# Tuning a nanobody against a Desulfurella protein

The target is a dinitrogenase iron-molybdenum cofactor biosynthesis domain-containing protein from Desulfurella, and the binder is a nanobody. All structures and binding outcomes here are computed rather than measured.

Target sequence: MKVMMPLIGDVLSEHFGRAQRFVIYEIENGVVKDKKFYDSIEHQEGAFPAWAKSQNVDLVILCGVGPRAIEFFNSYGIDVISGVAPQEHSKTMQDYLDGTLIYTNKSVCEH

Starting nanobody: DVQLVESGGGLVQAGGSLGLSCAASGTDLFRGSVGWYRQAPGKQREMVATSKGIKNINYADSAKGRFTISRDNAKNTVYLQMNSLKPEDTAVYYCNYKRPGGYGGDYDYWGQGTQVTVSS

This is the structural model for those sequences.
């Protein structure tokens, strides 16, 4: 399973479209097998879900995201967790794996 | 599309053991939470066991110490081992899988159920 998070520095970005970079975790049997970083470049909002699909991403974990972006992710078979508080990506990944990640599934960032 | 198929139900004498299986297709069970629920005739469906990640395993009080939920990732399958069965455990047992959703909440999937009957 591949999990992607948009970042500013090492922290989840509050807005999906303003990320400086992205991290993709590869998870097998509940264990992190790999972690790779990708630089963000300017692109249209709709282009990023297609890029995530091209990387075989299964899940994105986000703070804030618009409903149109969610529809694009879902149409590619990519699940979305939204409404996560901005925190360090490794902590967020561990909380998800532990089953303790708090999220709201709202389209706006929660604090 | 996501399908859940339960198996392993049947008739067993009180004090006996039974292992239930739930095979998933169309998804990887790692993407979400899994659980077992049961419904006896005339009663509401109740949680028996849930597994969220590695650390977050919960059992109903009626199941603690007797039932064990587990996963086999290679087979994309979740299990419920039931020991020391009692007539009160007689119910239809349902496999549940909850996957993270987007807008509007998480996706929730159920199997068709498997009958467990415990005779005294």
């Amino acid at each position: 399973m591949k999990v992607m998070m948009p970042l500013i520095g090492d922290v989840l970005s509050e807005h999906f479209g303003r990320a400086q970079r992205f991290v993709i975790y590869e998870i097998e049997n509940g264990v992190v097998k790999d972690k790779k970083f990708y630089d963000s470049i300017e692109h249209q909002e709709g282009a990023f879900p297609a890029w995530a699909k091209s990387q075989n991403v299964d899940l994105v974990i986000l703070c804030g995201v618009g409903p149109r972006a969610i529809e694009f992710f879902n149409s590619y078979g990519i699940d979305v967790i939204s409404g996560v508080a901005p925190q360090e990506h490794s902590k967020t990944m561990q909380d998800y794996l532990d089953g303790t990640l708090i999220y709201t599934n709202k389209s706006v960032c929660e604090h | 599309d996501v399908q859940l198929v339960e198996s392993g139900g049947g008739l067993v004498q009180a004090g006996g053991s039974l292992g239930l299986s739930c095979a998933a297709s169309g998804t990887d069970l790692f993407r979400g939470s899994v659980g077992w629920y049961r419904q006896a005739p005339g009663k509401q469906r109740e949680m028996v066991a849930t597994s969220k990640g590695i650390k977050n395993i919960n059992y109903a009080d009626s199941a603690k110490g007797r039932f064990t939920i587990s996963r086999d990732n290679a087979k994309n399958t979740v299990y419920l081992q039931m020991n020391s069965l009692k007539p009160e455990d007689t119910a239809v047992y349902y496999c549940n899988y909850k996957r993270p959703g987007g807008y509007g909440g998480d996706y929730d999937y159920w199997g068709q159920g498997t009958q467990v009957t415990v005779s005294s």

Numbering is sequential along each chain. In the starting design, Arg31 of CDR1 and Arg99 of CDR3 form salt bridges with the target's strand residue Asp79. CDR2 lies along target Leu97, Asp98 and Gly99, where a helix ends. In CDR3, Pro100 rests against target Ile81, and Tyr103 against target Ile70.

## 1. Ile54Leu

Ile54Leu, in CDR2, is computed to be favorable. Leucine keeps the backbone hydrogen bond to target Leu97 and adds packing against that residue and target Gly30. Branching farther from the backbone may help it fit. This mutant becomes the parent sequence.

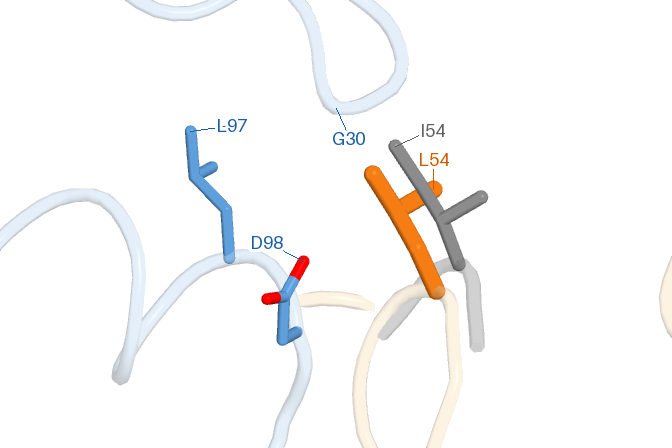
Ile54Leu, with the old side chain gray, the new one orange, and target Gly30, Leu97 and Asp98 blue. Dashes in these pictures mark polar contacts in a single prediction; the text goes by what most predictions agree on, which may be fewer bonds.

## 2. Lys52Leu + Asn56Arg + Gly101Arg + Tyr103Gly

This mutant scores above the parent sequence and replaces it. Binder Leu52 and Arg56 still lie against target Gly99, though hydrogen bonds to target Tyr103 and Gly99 disappear. Binder Arg101 keeps backbone bonds to target Asn74 and Val80. Removing the binder's Tyr103 ring sacrifices packing, while neighboring Gly102 gains a backbone bond to Val80. CDR3 may follow the target strand better, but no swap can be credited alone.

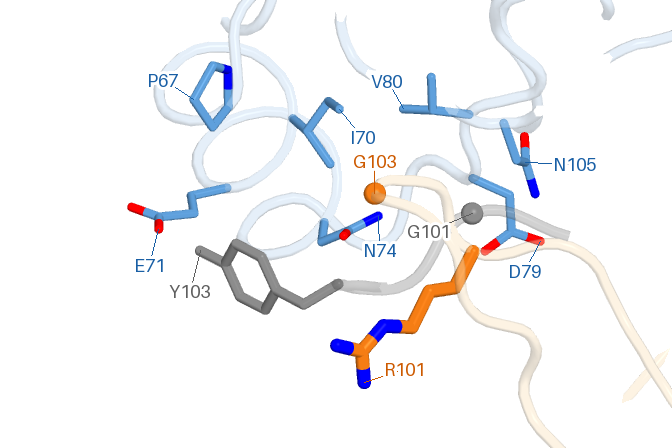
Gly101Arg + Tyr103Gly beside target Ile70, Asn74 and Val80.

## 3. Arg31Lys

Predicted affinity is far lower with Arg31Lys. Arginine touches target Met1, hydrogen-bonds to the backbone of target Asp58 and pairs with Asp79, whereas the mutant cannot be placed reliably. Positive charge alone seems insufficient without arginine's broad, hydrogen-bonding tip.

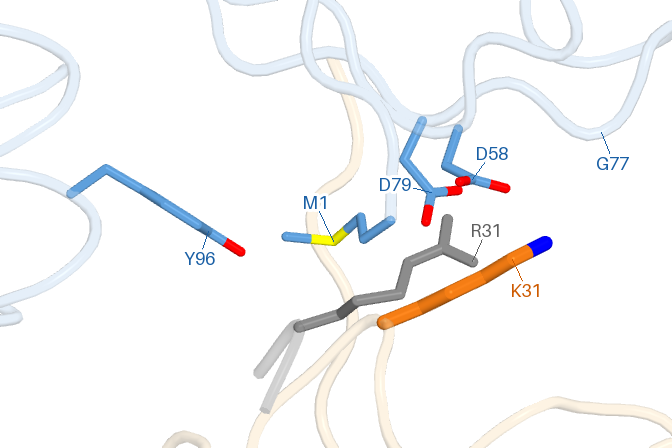
Arg31Lys near target Met1, Asp58 and Asp79.

## 4. Leu54Val + Pro100Ala + Asp106Phe

The calculation disfavors these swaps. Binder Val54 preserves the contacts with target Leu97, but Ala100 loses proline's packing against target Ile81, and Phe106 finds no lasting partner. The lost packing may contribute.

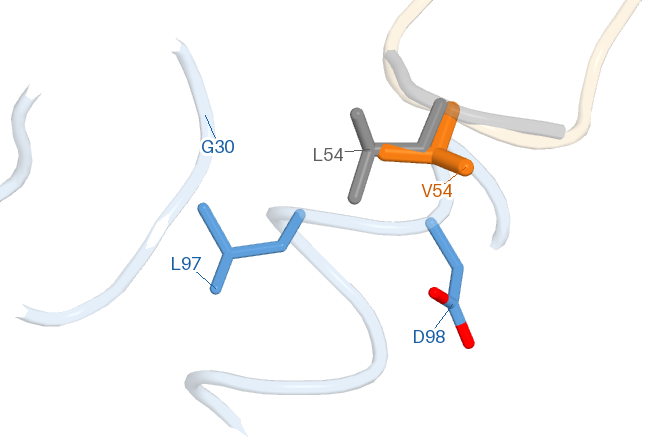
Leu54Val beside target Gly30, Leu97 and Asp98.

## 5. Leu52Ser + Leu54Met + Arg56Asn + Arg101Tyr

This combination scores far below the parent sequence. Binder Ser52 and Asn56 hydrogen-bond to target Gly99, and Met54 still holds target Leu97. Binder Tyr101, however, loses the backbone bonds to target Asn74 and Val80, which may loosen CDR3.

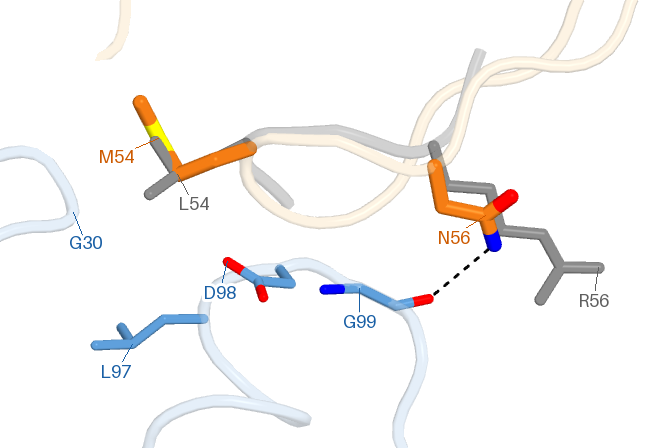
Leu54Met + Arg56Asn along target Leu97, Asp98 and Gly99.

## 6. Phe30Leu + Arg31Gln + Arg56Gly + Tyr107Glu

Together these swaps are predicted to be very harmful, and no dependable complex emerges. In the parent sequence, binder Phe30 lies against target Gly30 and Leu97, while Arg31 pairs with target Asp79. Neutral glutamine cannot supply that salt bridge, one plausible cause among several.

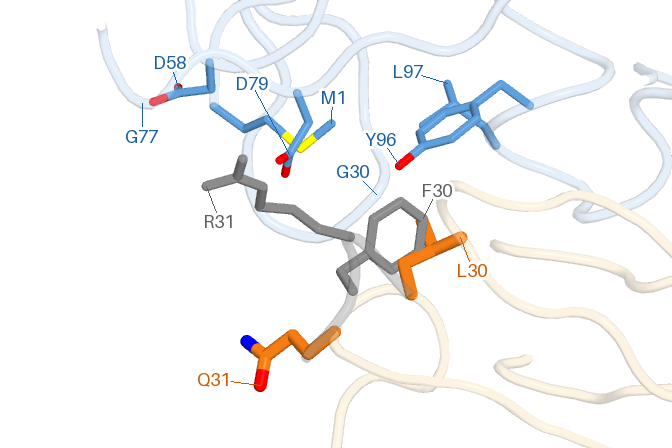
Phe30Leu + Arg31Gln near target Gly30, Asp79 and Leu97.

## 7. Leu54Phe

Leu54Phe is strongly disfavored by the calculation. The new ring reaches target Gly30 and Leu97, but binder Phe30 loses those same partners, and Arg31 leaves target Met1. The rings appear to compete for one patch, a cost that new polar contacts elsewhere do not seem to repay.

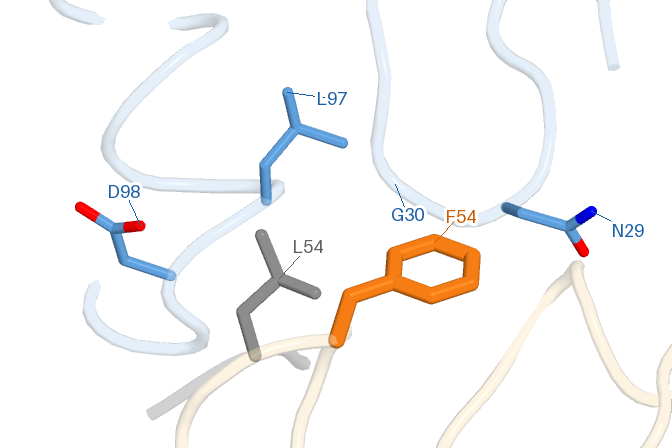
Leu54Phe beside target Asn29, Gly30 and Leu97.

## 8. Ile57Thr + Pro100Asp + Asp106Glu

Predicted affinity is higher for this mutant, which becomes the parent sequence. Binder Asp100 trades proline's packing against target Ile81 for hydrogen bonds to target Tyr103 and Asn105, loop residues whose donor groups suit a carboxylate. Binder Thr57 and Glu106 make no persistent target contact, so Asp100 is the likeliest contributor, although it is not tested alone.

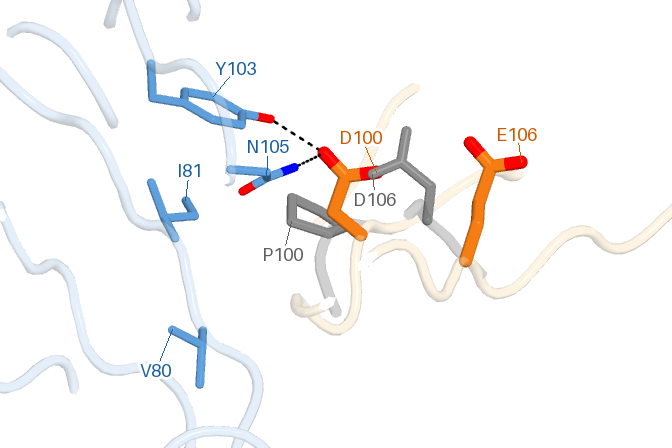
Pro100Asp + Asp106Glu near target Ile81, Tyr103 and Asn105.

## 9. Arg31Leu

Arg31Leu is computed to be highly unfavorable. Leucine still touches target Met1 but forfeits the hydrogen bond to Asp58 and the salt bridge to Asp79. Hydrophobic contact apparently cannot replace polar pairing at this acidic site.

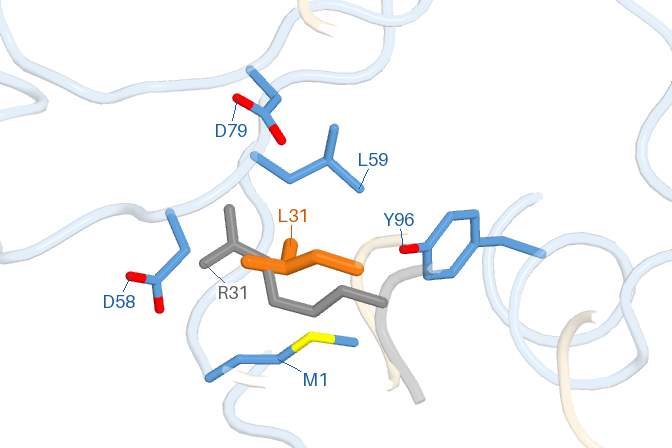
Arg31Leu among target Met1, Asp58 and Asp79.

## 10. Gly53Ala

Gly53Ala scores far below the parent sequence. The glycine only grazes target Leu97, Asp98 and Gly99, and the mutant's placement is uncertain, so contacts offer no explanation. Glycine may ease a backbone turn in CDR2.

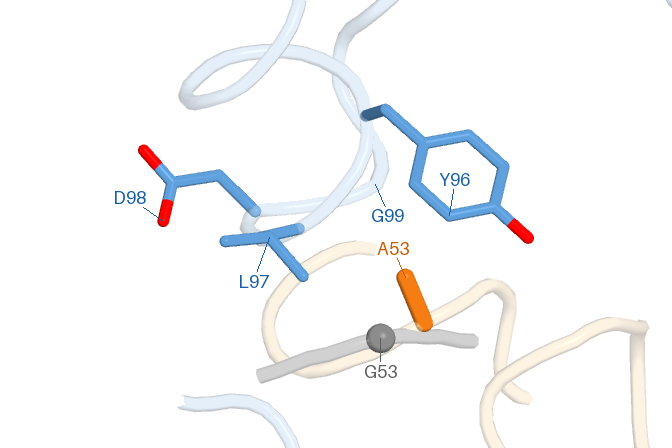
Gly53Ala beside target Tyr96 through Gly99.

## 11. Leu54Arg + Arg56Asn + Arg101Gly + Gly104Ser

Predicted affinity is much lower with these swaps. Binder Arg54 gains a salt bridge to target Asp98, but Asn56 lacks the earlier backbone bond to that residue. Binder Gly101 gives up packing against target Asn74, and Asp100 loses its bond to target Tyr103. These scattered losses may outweigh the new charge pair.

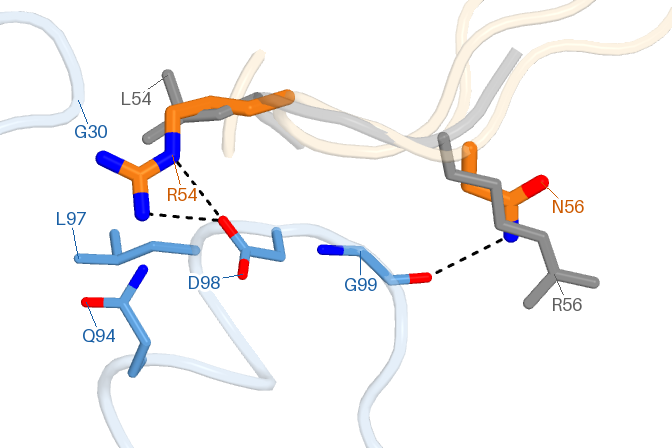
Leu54Arg + Arg56Asn near target Leu97, Asp98 and Gly99.

## 12. Arg31His + Asp100Lys + Tyr107Arg

The calculation heavily disfavors this mutant. Binder His31 contacts target Met1, Ile27 and Tyr96 but no longer bonds to Asp58 or Asp79. Binder Lys100 loses the hydrogen bonds to target Tyr103 and Asn105, while Arg107 finds no stable partner. Disrupting both polar sites probably explains the drop.

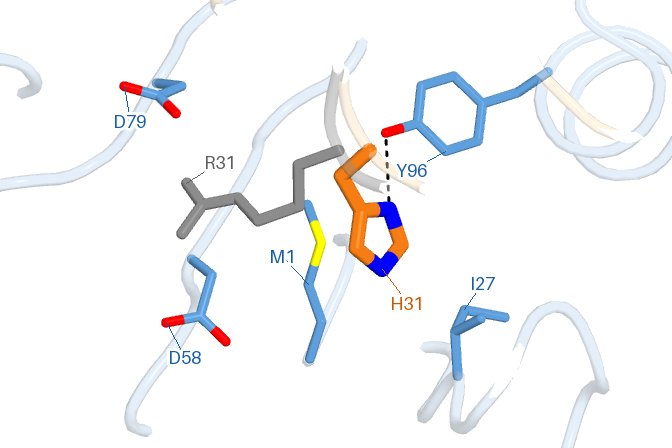
Arg31His among target Met1, Ile27, Asp79 and Tyr96.

## 13. Gly53Arg + Arg101Ser + Gly103Ala

These swaps are predicted to be harmful. Binder Arg53 gains contacts with target Tyr96 and Leu97, Ser101 keeps its backbone bonds but loses packing against target Asn74, and Ala103 merely brushes the surface. This mix of gains and losses does not clearly explain the result.

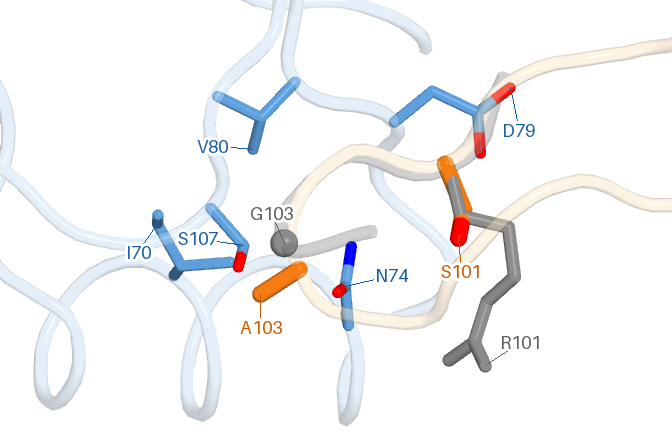
Arg101Ser + Gly103Ala near target Ile70, Asn74 and Val80.

## 14. Arg56Asn + Asp100Pro + Arg101Leu

This mutant scores below the parent sequence. Binder Asn56 adds a hydrogen bond to target Gly99, and Pro100 returns to target Ile81 at the expense of the bonds to Tyr103 and Asn105. Binder Leu101 loses the backbone bond to target Val80. Polar attachment of CDR3 seems worth more than the recovered packing.

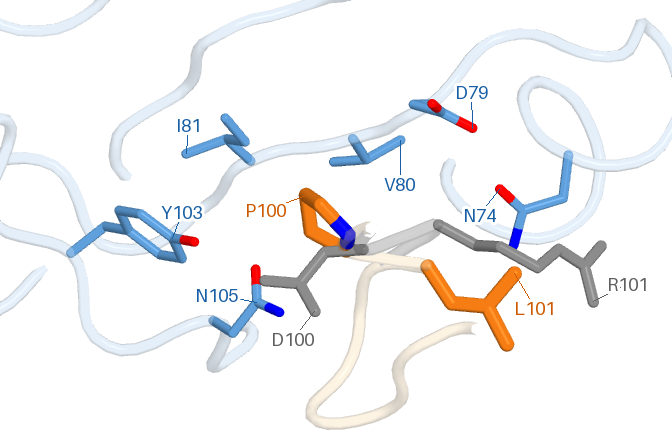
Asp100Pro + Arg101Leu near target Val80, Ile81, Tyr103 and Asn105.

## 15. Leu52Arg + Leu54Arg + Arg56Asn + Arg101Gly

The combination is computed to be unfavorable. Binder Arg52 hydrogen-bonds to target Tyr103 and Arg54 pairs with target Asp98, but position 54 stops packing against target Leu97. Binder Gly101 loses the backbone bonds to target Asn74 and Val80. Glycine keeps those bonds in mutant 11, so they probably depend on the surrounding sequence.

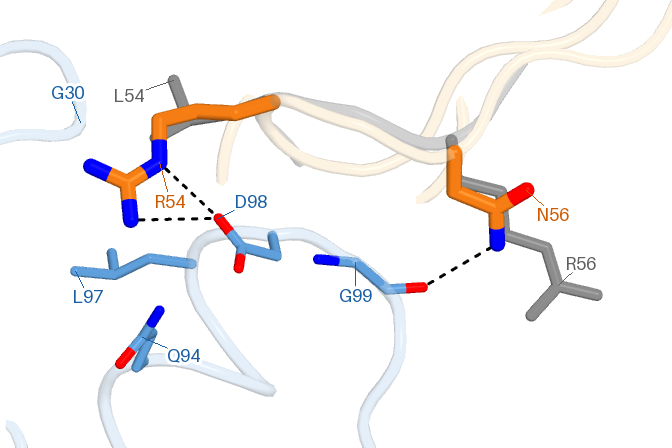
Leu54Arg + Arg56Asn beside target Leu97, Asp98 and Gly99.

## 16. Phe30Gly + Arg56Trp + Arg101Lys

Predicted affinity is far lower, and the mutant has no trustworthy binding arrangement. Glycine removes the binder ring that covers target Gly30 and Leu97, while tryptophan may crowd target Asp98 and Gly99. Their effects cannot be separated from that of lysine, which replaces the arginine at target Asn74.

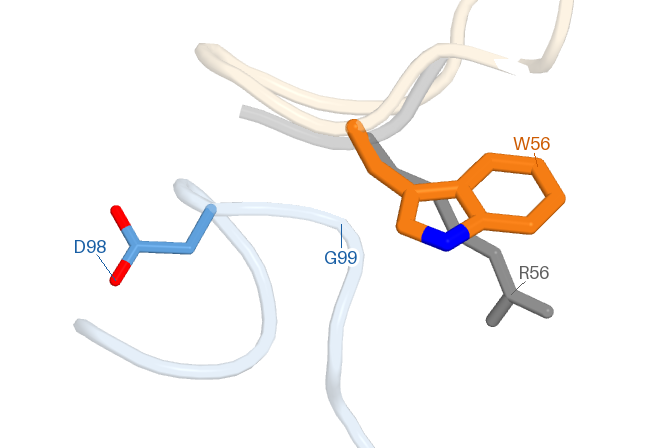
Arg56Trp, laid onto the parent sequence's pose, beside target Asp98 and Gly99.

## What this target wants

The best design is mutant 8, which also carries the swaps of mutants 1 and 2. It scores far above the starting design, and its predicted interface is moderately confident.

Final nanobody: DVQLVESGGGLVQAGGSLGLSCAASGTDLFRGSVGWYRQAPGKQREMVATSLGLKRTNYADSAKGRFTISRDNAKNTVYLQMNSLKPEDTAVYYCNYKRDRGGGGEYDYWGQGTQVTVSS

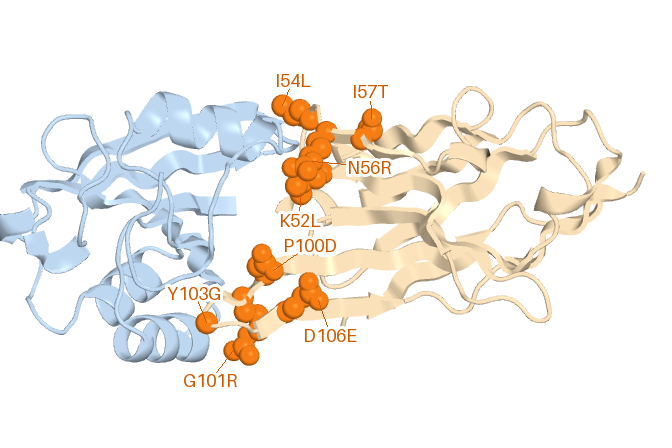
The final complex, with the target pale blue, the binder pale orange, and side chains that differ from the start as orange spheres.

In CDR1, the predictions favor arginine at position 31, facing target Met1, Asp58 and Asp79. In CDR2, they favor glycine at 53 and leucine at 54, which shares target Leu97 with binder Phe30. Single swaps support the choices at 31, 53 and 54.

With less direct evidence, they favor binder Leu52 and Arg56 against target Gly99, Asp100 bonding to target Tyr103 and Asn105, and Arg101 with its backbone held to target Asn74 and Val80. Binder Lys55 and Arg99 pair with target Asp98 and Asp79 respectively, but are never varied.

The calculations argue against replacing binder Arg31 or Gly53, placing phenylalanine at 54, or gaining new contacts at the cost of existing backbone hydrogen bonds.